# Designing a nanobody against a Nocardia VapC toxin

The target was a type II toxin-antitoxin system VapC family toxin from Nocardia.

Target sequence: MSFLLDTNIVSELRKSEDRRDRNVDRWARDLSPSDTYLSVITLLELRAGIENKRRCDPAQARALDHWLNDGVLPTYAGRVLDIDQRVAEIAARLHVPHRRPAHDALIAATATAYGLTLATRNAADFRPMGITFVNPWEEN

Starting nanobody, numbered sequentially along the chain: QVQLQESGGGLVQPGGSLRLSCAASGTIDGFWAAGWYRQAPGKERELVASIFILAPAKYAESVEGRFTISRDNVKNTLYLQMNSLKPEDTAMYYCRDEGSNSWGQGTQVTVSS

Backbone model:
Amino acid sequence: MSFLLDTNIVSELRKSEDRRDRNVDRWARDLSPSDTYLSVITLLELRAGIENKRRCDPAQARALDHWLNDGVLPTYAGRVLDIDQRVAEIAARLHVPHRRPAHDALIAATATAYGLTLATRNAADFRPMGITFVNPWEEN
Amino acid sequence: QVQLQESGGGLVQPGGSLRLSCAASGTIDGFWAAGWYRQAPGKERELVASIFILAPAKYAESVEGRFTISRDNVKNTLYLQMNSLKPEDTAMYYCRDEGSNSWGQGTQVTVSS
Repeated sequence: MSFLLDTNIVSELRKSEDRRDRNVDRWARDLSPSDTYLSVITLLELRAGIENKRRCDPAQARALDHWLNDGVLPTYAGRVLDIDQRVAEIAARLHVPHRRPAHDALIAATATAYGLTLATRNAADFRPMGITFVNPWEEN
Repeated sequence: QVQLQESGGGLVQPGGSLRLSCAASGTIDGFWAAGWYRQAPGKERELVASIFILAPAKYAESVEGRFTISRDNVKNTLYLQMNSLKPEDTAMYYCRDEGSNSWGQGTQVTVSS
């Protein structure tokens, strides 16, 4: 089974063992790295978060830069999925009948276009979109 | 089926360096959750260094600052760079891949003059 990892999953997986949610830790240990993907929107969100952190804690921002550039991006070389025309058209349909948060619609559309299961903490935001998702924070 | 093979052990003088390698065969796509363990004669096997997904590497207190774990996703190889070696680092060193629950057969590191 292949997963699209939402930003909150990636952020949780960075945490040390004593700070990481126990259910997420167990779920992640069973993953195959080659079966996990990122959206370019997740990369956008990570970069934006680092830039915001830089305003108040430059040392932590530098650590996050190293983590993203030397850890995340090499791990996901070739597995960061773009927003192309098909993704955009699927996302457009998700805004009807109810307008959705833009990033969430693009992430959901990416998962749909590539046949991936979305891994996210925000089940409530994605449930109305009718996509396949898992919330690793919840017990099975 | 995943098989792990360690290499790079040997005899080294105190203060010296060694680089251990753990090569994987089979379906490992880079070491996702993995580590190096060691076992000295008469002692239990202990964690030396580990990586977990996207978390920073974790080290035993006795080796922090001297050892560095790393991985090469293209080569499916896990590394342990060991610097400033001490006689108490003498042990059989094993790699482990948690996803497959696989262990290597070990490589001997001996630090003595």

All structures and binding effects described here were computed, not measured in a laboratory.

## CDR2 and its neighbouring loops

The first variant combined the binder swaps Phe52→Tyr and Leu54→Tyr. Phe52 had rested against the target's Arg20, Asp25, Ala28 and Arg29. Leu54 had touched target Leu13 and Val72, with a backbone hydrogen bond to Trp67. The predicted interaction lost strength against the starting design, which remained the running best. No reliable pose emerged, but a hydroxyl may have been costly to bury at either site.

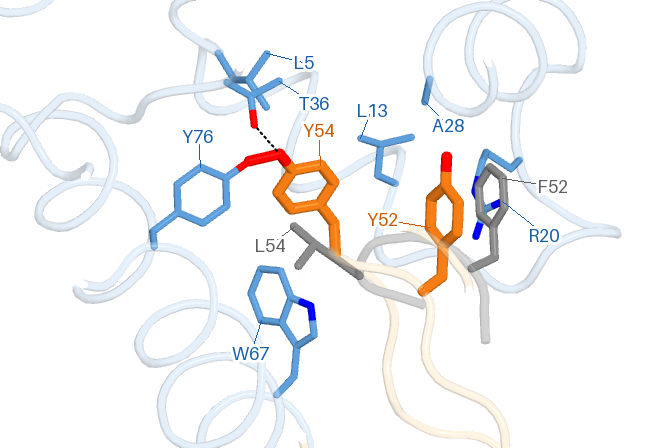
Phe52→Tyr and Leu54→Tyr, old side chains gray and new ones orange, with target residues including Leu13, Arg20 and Trp67 in blue. Dashes in these pictures mark polar contacts in a single prediction; the description keeps to bonds found in a majority of the models.

Phe52→Val and Leu54→Trp changed the same two packing residues. Predicted binding trailed the running best by a wide margin, and the pose was uncertain. Valine may have covered too little surface, or tryptophan may have crowded its site.

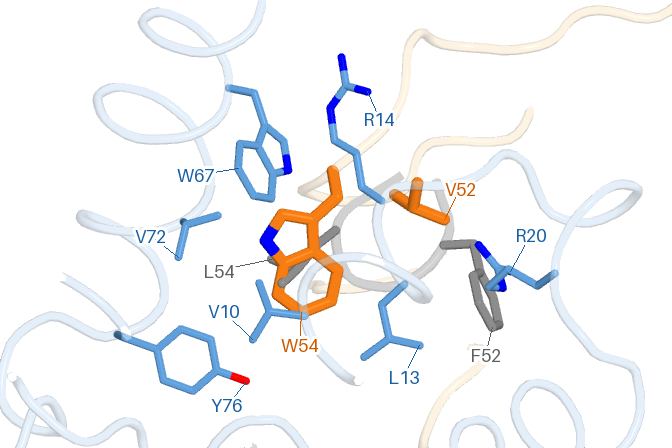
Phe52→Val and Leu54→Trp near target Leu13, Arg20, Trp67 and Val72.

Next came Asp29→Ile and Ala55→Gly. Asp29, in CDR1, had hydrogen-bonded to target Ser34, while Ala55 had shared a backbone-to-backbone hydrogen bond with target Leu13. The change seemed to hurt predicted binding. The model could not place the binder securely, but isoleucine cannot form a side-chain hydrogen bond, and glycine might have loosened the loop.

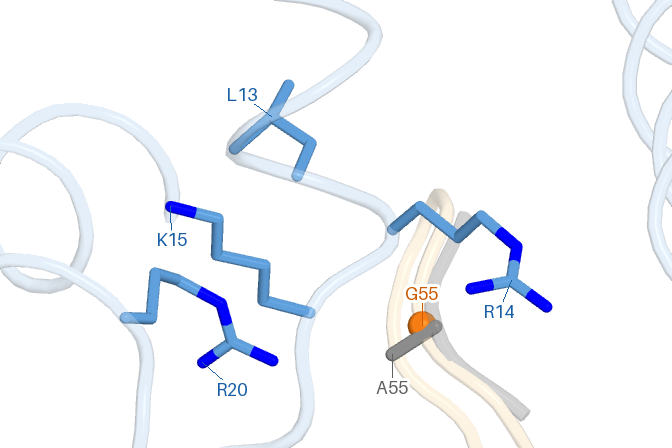
Ala55→Gly, overlaid on the earlier pose, near target Leu13, Arg14 and Lys15.

Leu54→Thr altered the contact with target Leu13 and Val72, and was paired with Gly99→Ala in CDR3, where glycine had grazed target Arg29. The modelled interaction lost much of the running best's strength, leaving no dependable pose. Threonine, shorter and more polar than leucine, probably suited those greasy neighbours poorly.

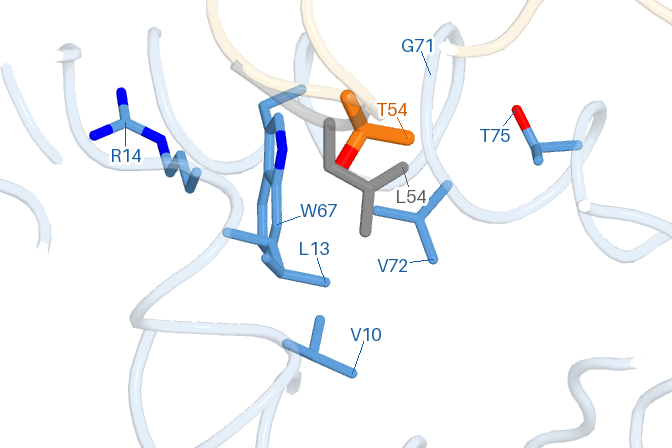
Leu54→Thr, overlaid on the earlier pose, near target Leu13, Trp67 and Val72.

Phe52→Leu, Leu54→Arg and Gly99→Asn replaced both packing residues and the glycine beside target Arg29. Computed binding fell far behind the running best. The contacts were unresolved, though placing a charge among hydrophobic side chains was a plausible liability.

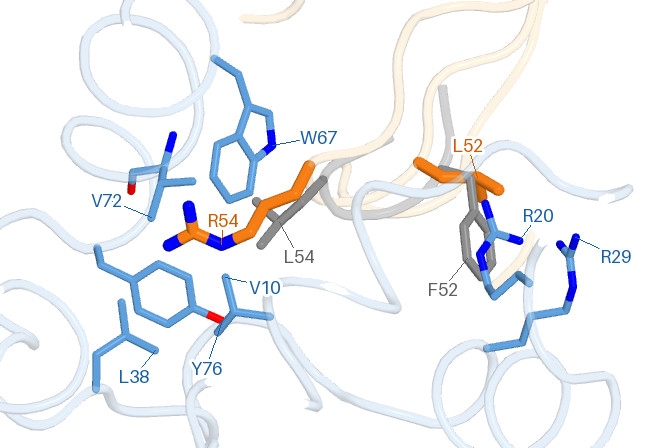
Phe52→Leu and Leu54→Arg, overlaid on the earlier pose, near target Arg20, Arg29, Trp67 and Val72.

Ile53→Arg, Leu54→Ala and Lys58→Arg all lay in CDR2. Ile53 had leaned on target Leu13 and Ala28, Leu54 had shared that leucine, and Lys58 had formed a salt bridge with target Glu17. The change seemed to hurt badly in the prediction, and no clear pose remained. Arginine at 58 preserved the charge, so lost hydrophobic packing at 53 and 54 was the likelier cause.

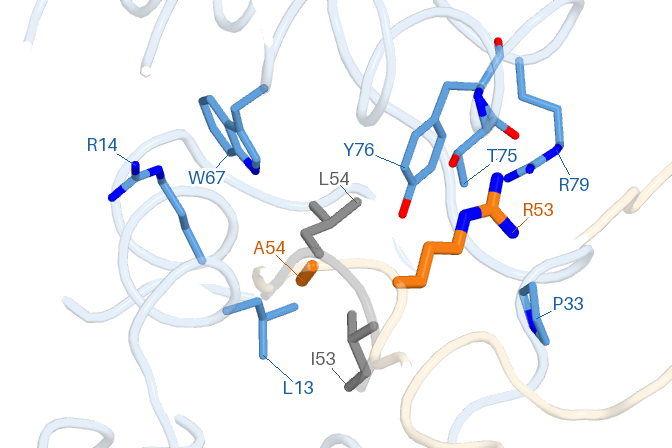
Ile53→Arg and Leu54→Ala, overlaid on the earlier pose, near target Leu13, Pro33, Trp67 and Tyr76.

Ala33→Gln, Leu54→Gln and Pro56→Met joined the leucine site with two light contacts: Ala33 had brushed target Arg29, and Pro56 target Arg14. The predicted interaction was much weaker than that of the running best. Without a trustworthy pose, a polar amide at 54 and the loss of proline's rigidity were both suspects.

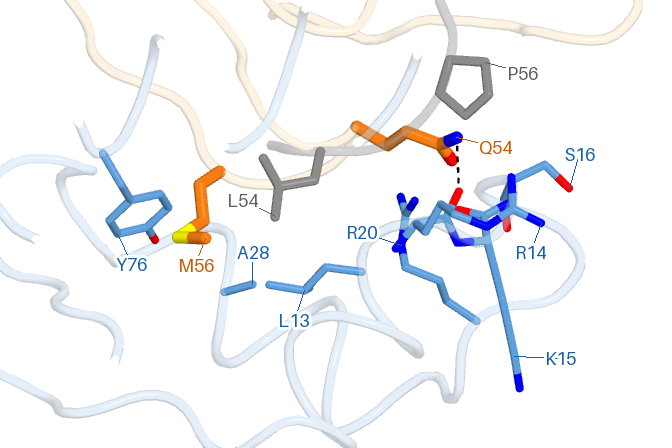
Leu54→Gln and Pro56→Met near target Leu13, Arg14 and Tyr76.

Phe52→Asp and Pro56→Trp replaced the ring lying against target Arg20 and Arg29 and the proline near target Arg14. Modelled binding trailed the running best badly, with the binder's placement unsettled. Arginines can attract an aspartate, but their long stems also offer packing surface, which a flat ring may have used better. The bulky Trp56 could also have been responsible.

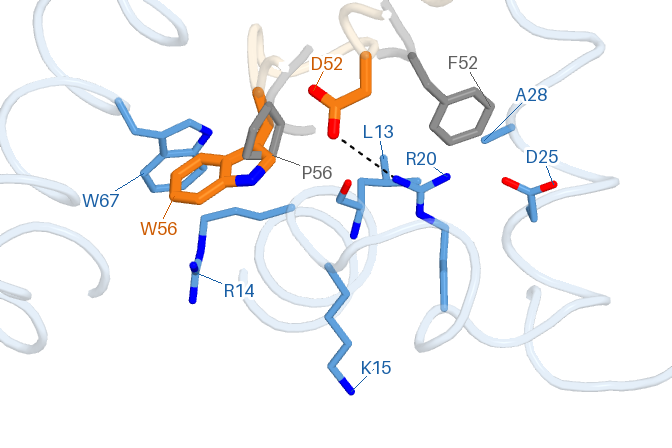
Phe52→Asp and Pro56→Trp near target Arg14, Arg20, Asp25 and Ala28.

## CDR1 and the hydrophobic patch

Asp29→Asn, Trp32→Phe and Leu54→Ser spanned two loops. Asp29 had bonded to target Ser34 and Leu54 had packed against target Leu13 and Val72. Trp32 had touched target Pro33 and hydrogen-bonded to the backbone of Ala28. The change was predicted to do considerable harm and gave no credible pose. Phenylalanine lacks tryptophan's hydrogen-bond donor, and serine offers little hydrophobic surface, so either could have contributed.

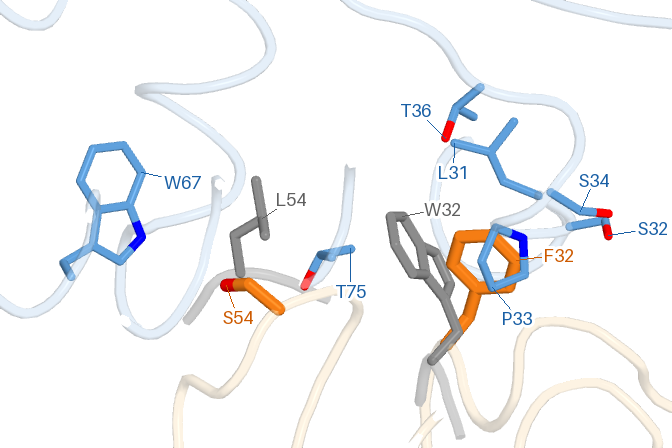
Trp32→Phe and Leu54→Ser, overlaid on the earlier pose, near target Pro33, Ser34 and Trp67.

Asp29→Ser and Leu54→Phe revisited two of those sites, along with Asn101→Gly, where asparagine had made no lasting target contact. The predicted interaction roughly kept the strength of the running best, and the swaps were not retained. Ser29 still bonded to target Ser34, and Gly101 made no steady contact. Phe54 kept leucine's contacts and added target Val10, Arg14 and Tyr76, suggesting that the patch accepted a nonpolar ring. However, the binder's Lys58 and Glu98 lost their salt bridges to target Glu17 and Arg29, perhaps offsetting the extra packing.

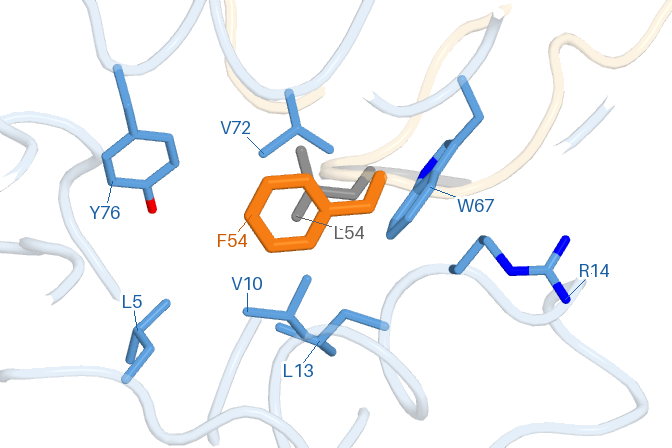
Leu54→Phe among target Val10, Leu13, Trp67, Val72 and Tyr76.

## Around target Leu13, Ala28 and Arg29

Ala33→Asn, Ile53→Trp and Gly99→Lys altered one residue in each CDR. Ala33 and Gly99 had only skimmed target Arg29, while Ile53 had packed against target Leu13 and Ala28. Predicted binding surpassed that of the running best, and all three swaps were carried forward.

Trp53 kept isoleucine's partners, reached target Leu31, Pro33 and Thr36, and hydrogen-bonded to the backbone of Ala28. Lys99 bonded to the backbone of target Leu31, while Asn33 still only skimmed Arg29. The binder's Trp32 gave up its bond to target Ala28 but gained contact with Thr75, and Glu98 lost its salt bridge. The large indole probably filled space that isoleucine had left open, although its contribution was not isolated.

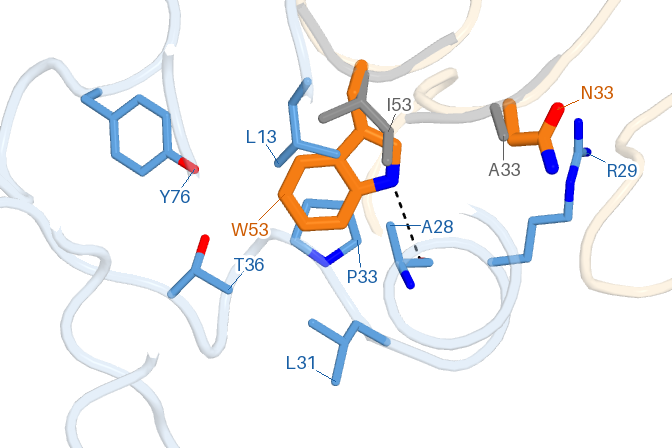
Ile53→Trp and Ala33→Asn near target Leu13, Ala28, Arg29, Leu31 and Pro33.

Phe52→Trp and Ala55→Glu followed. Phe52 now lay against target Arg20, Ala28 and Arg29, and Ala55 held its backbone bond to target Leu13. The change seemed to help predicted binding greatly, making this the running best.

Trp52 added target Leu13 to its contacts. Glu55 preserved the backbone bond, packed against target Lys15 and Ser16, and formed a salt bridge with Arg20. The binder's Trp53 traded its hydrogen bond with target Ala28 for one with Tyr76, Leu54 reached target Val10, and Asp29 lost its bonds to target Ser34. Broader aromatic packing and a well-placed negative charge could both have helped.

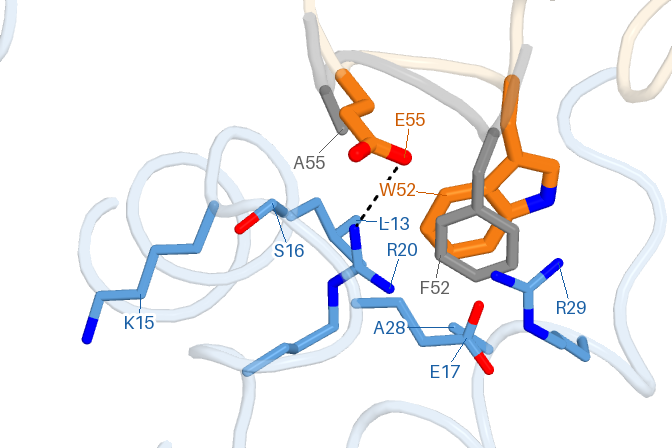
Phe52→Trp and Ala55→Glu near target Leu13, Lys15, Ser16, Arg20 and Arg29.

## Charge across the interface

The next variant carried Asp29→Asn and Leu54→Asp. Asp29 now bonded to target Ser32, and Leu54 nestled among target Val10, Leu13, Val72, Thr75 and Tyr76. The computed interaction lost a great deal of strength against the running best. No firm pose was found, but burying a carboxylate in that largely hydrophobic patch was probably expensive.

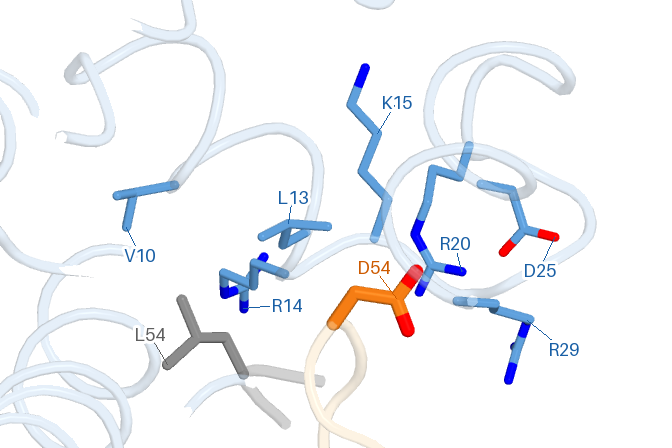
Leu54→Asp, overlaid on the earlier pose, near target Val10, Leu13 and Arg14.

Pro56→Asp and Lys99→Asp introduced two acids. Pro56 had packed against target Arg14 and Trp67, while Lys99 at this stage only lightly touched target Leu31. Predicted binding lagged far behind the running best, and the pose was doubtful. Removing proline may have cost packing and loop rigidity, and aspartate could not donate a side-chain hydrogen bond as lysine could.

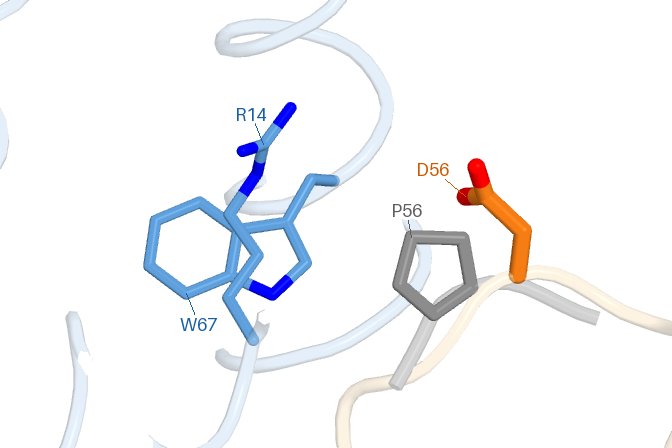
Pro56→Asp beside target Arg14 and Trp67.

Asn33→Asp came with Ala57→Pro. Asn33 had brushed target Arg29, and Ala57 had made no consistent target contact. The change seemed to help in the prediction, and both swaps were kept. Asp33 formed a salt bridge with target Arg29, adding a complementary charge with little change in size. Pro57 still made no steady contact, so the contacts could not explain any benefit from it, though it may have stiffened CDR2.

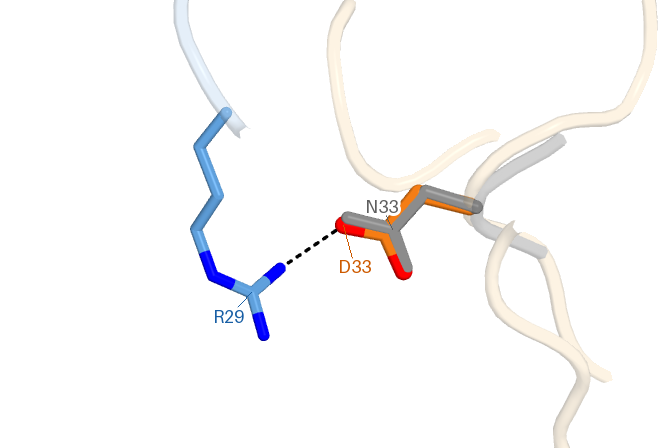
Asn33→Asp beside target Arg29.

## The complete interface

That last variant was the overall best, with a confidently modelled interface and far stronger predicted binding than the start. It carried Ala33→Asp, Phe52→Trp, Ile53→Trp, Ala55→Glu, Ala57→Pro and Gly99→Lys.

Final nanobody: QVQLQESGGGLVQPGGSLRLSCAASGTIDGFWDAGWYRQAPGKERELVASIWWLEPPKYAESVEGRFTISRDNVKNTLYLQMNSLKPEDTAMYYCRDEKSNSWGQGTQVTVSS

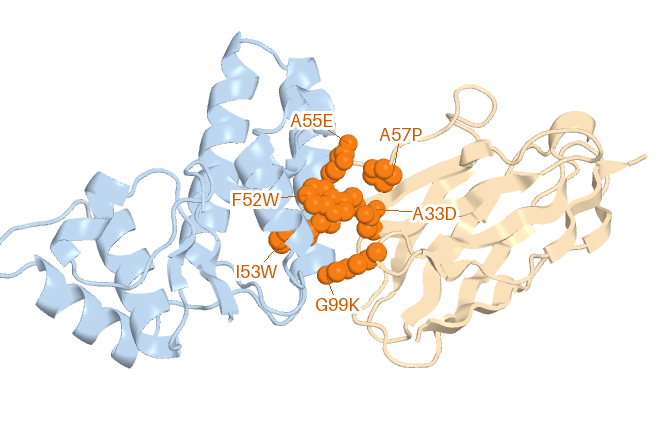
The final complex, with the target pale blue, the binder pale orange and the side chains changed from the start as orange spheres.

The predictions favored a hydrophobic CDR2 core around target Leu13: tryptophans at binder positions 52 and 53, leucine at 54 (with phenylalanine apparently tolerated), and proline at 56 against target Arg14 and Trp67. Around that core, they favored acids at binder positions 33 and 55, paired with target Arg29 and Arg20. Supporting hydrogen bonds ran from the binder's Asp29 and Trp32 to target Ser34, from framework Arg71 to target Thr75, and from Lys99 to the backbone of target Leu31.

The predictions disfavored small, polar or charged residues at 54, and also tyrosine or tryptophan there. Variants with a nonaromatic residue or tyrosine at 52, arginine at 53, or a replacement for Pro56 fared poorly too. Because every variant combined swaps, these preferences remained inferences about each position.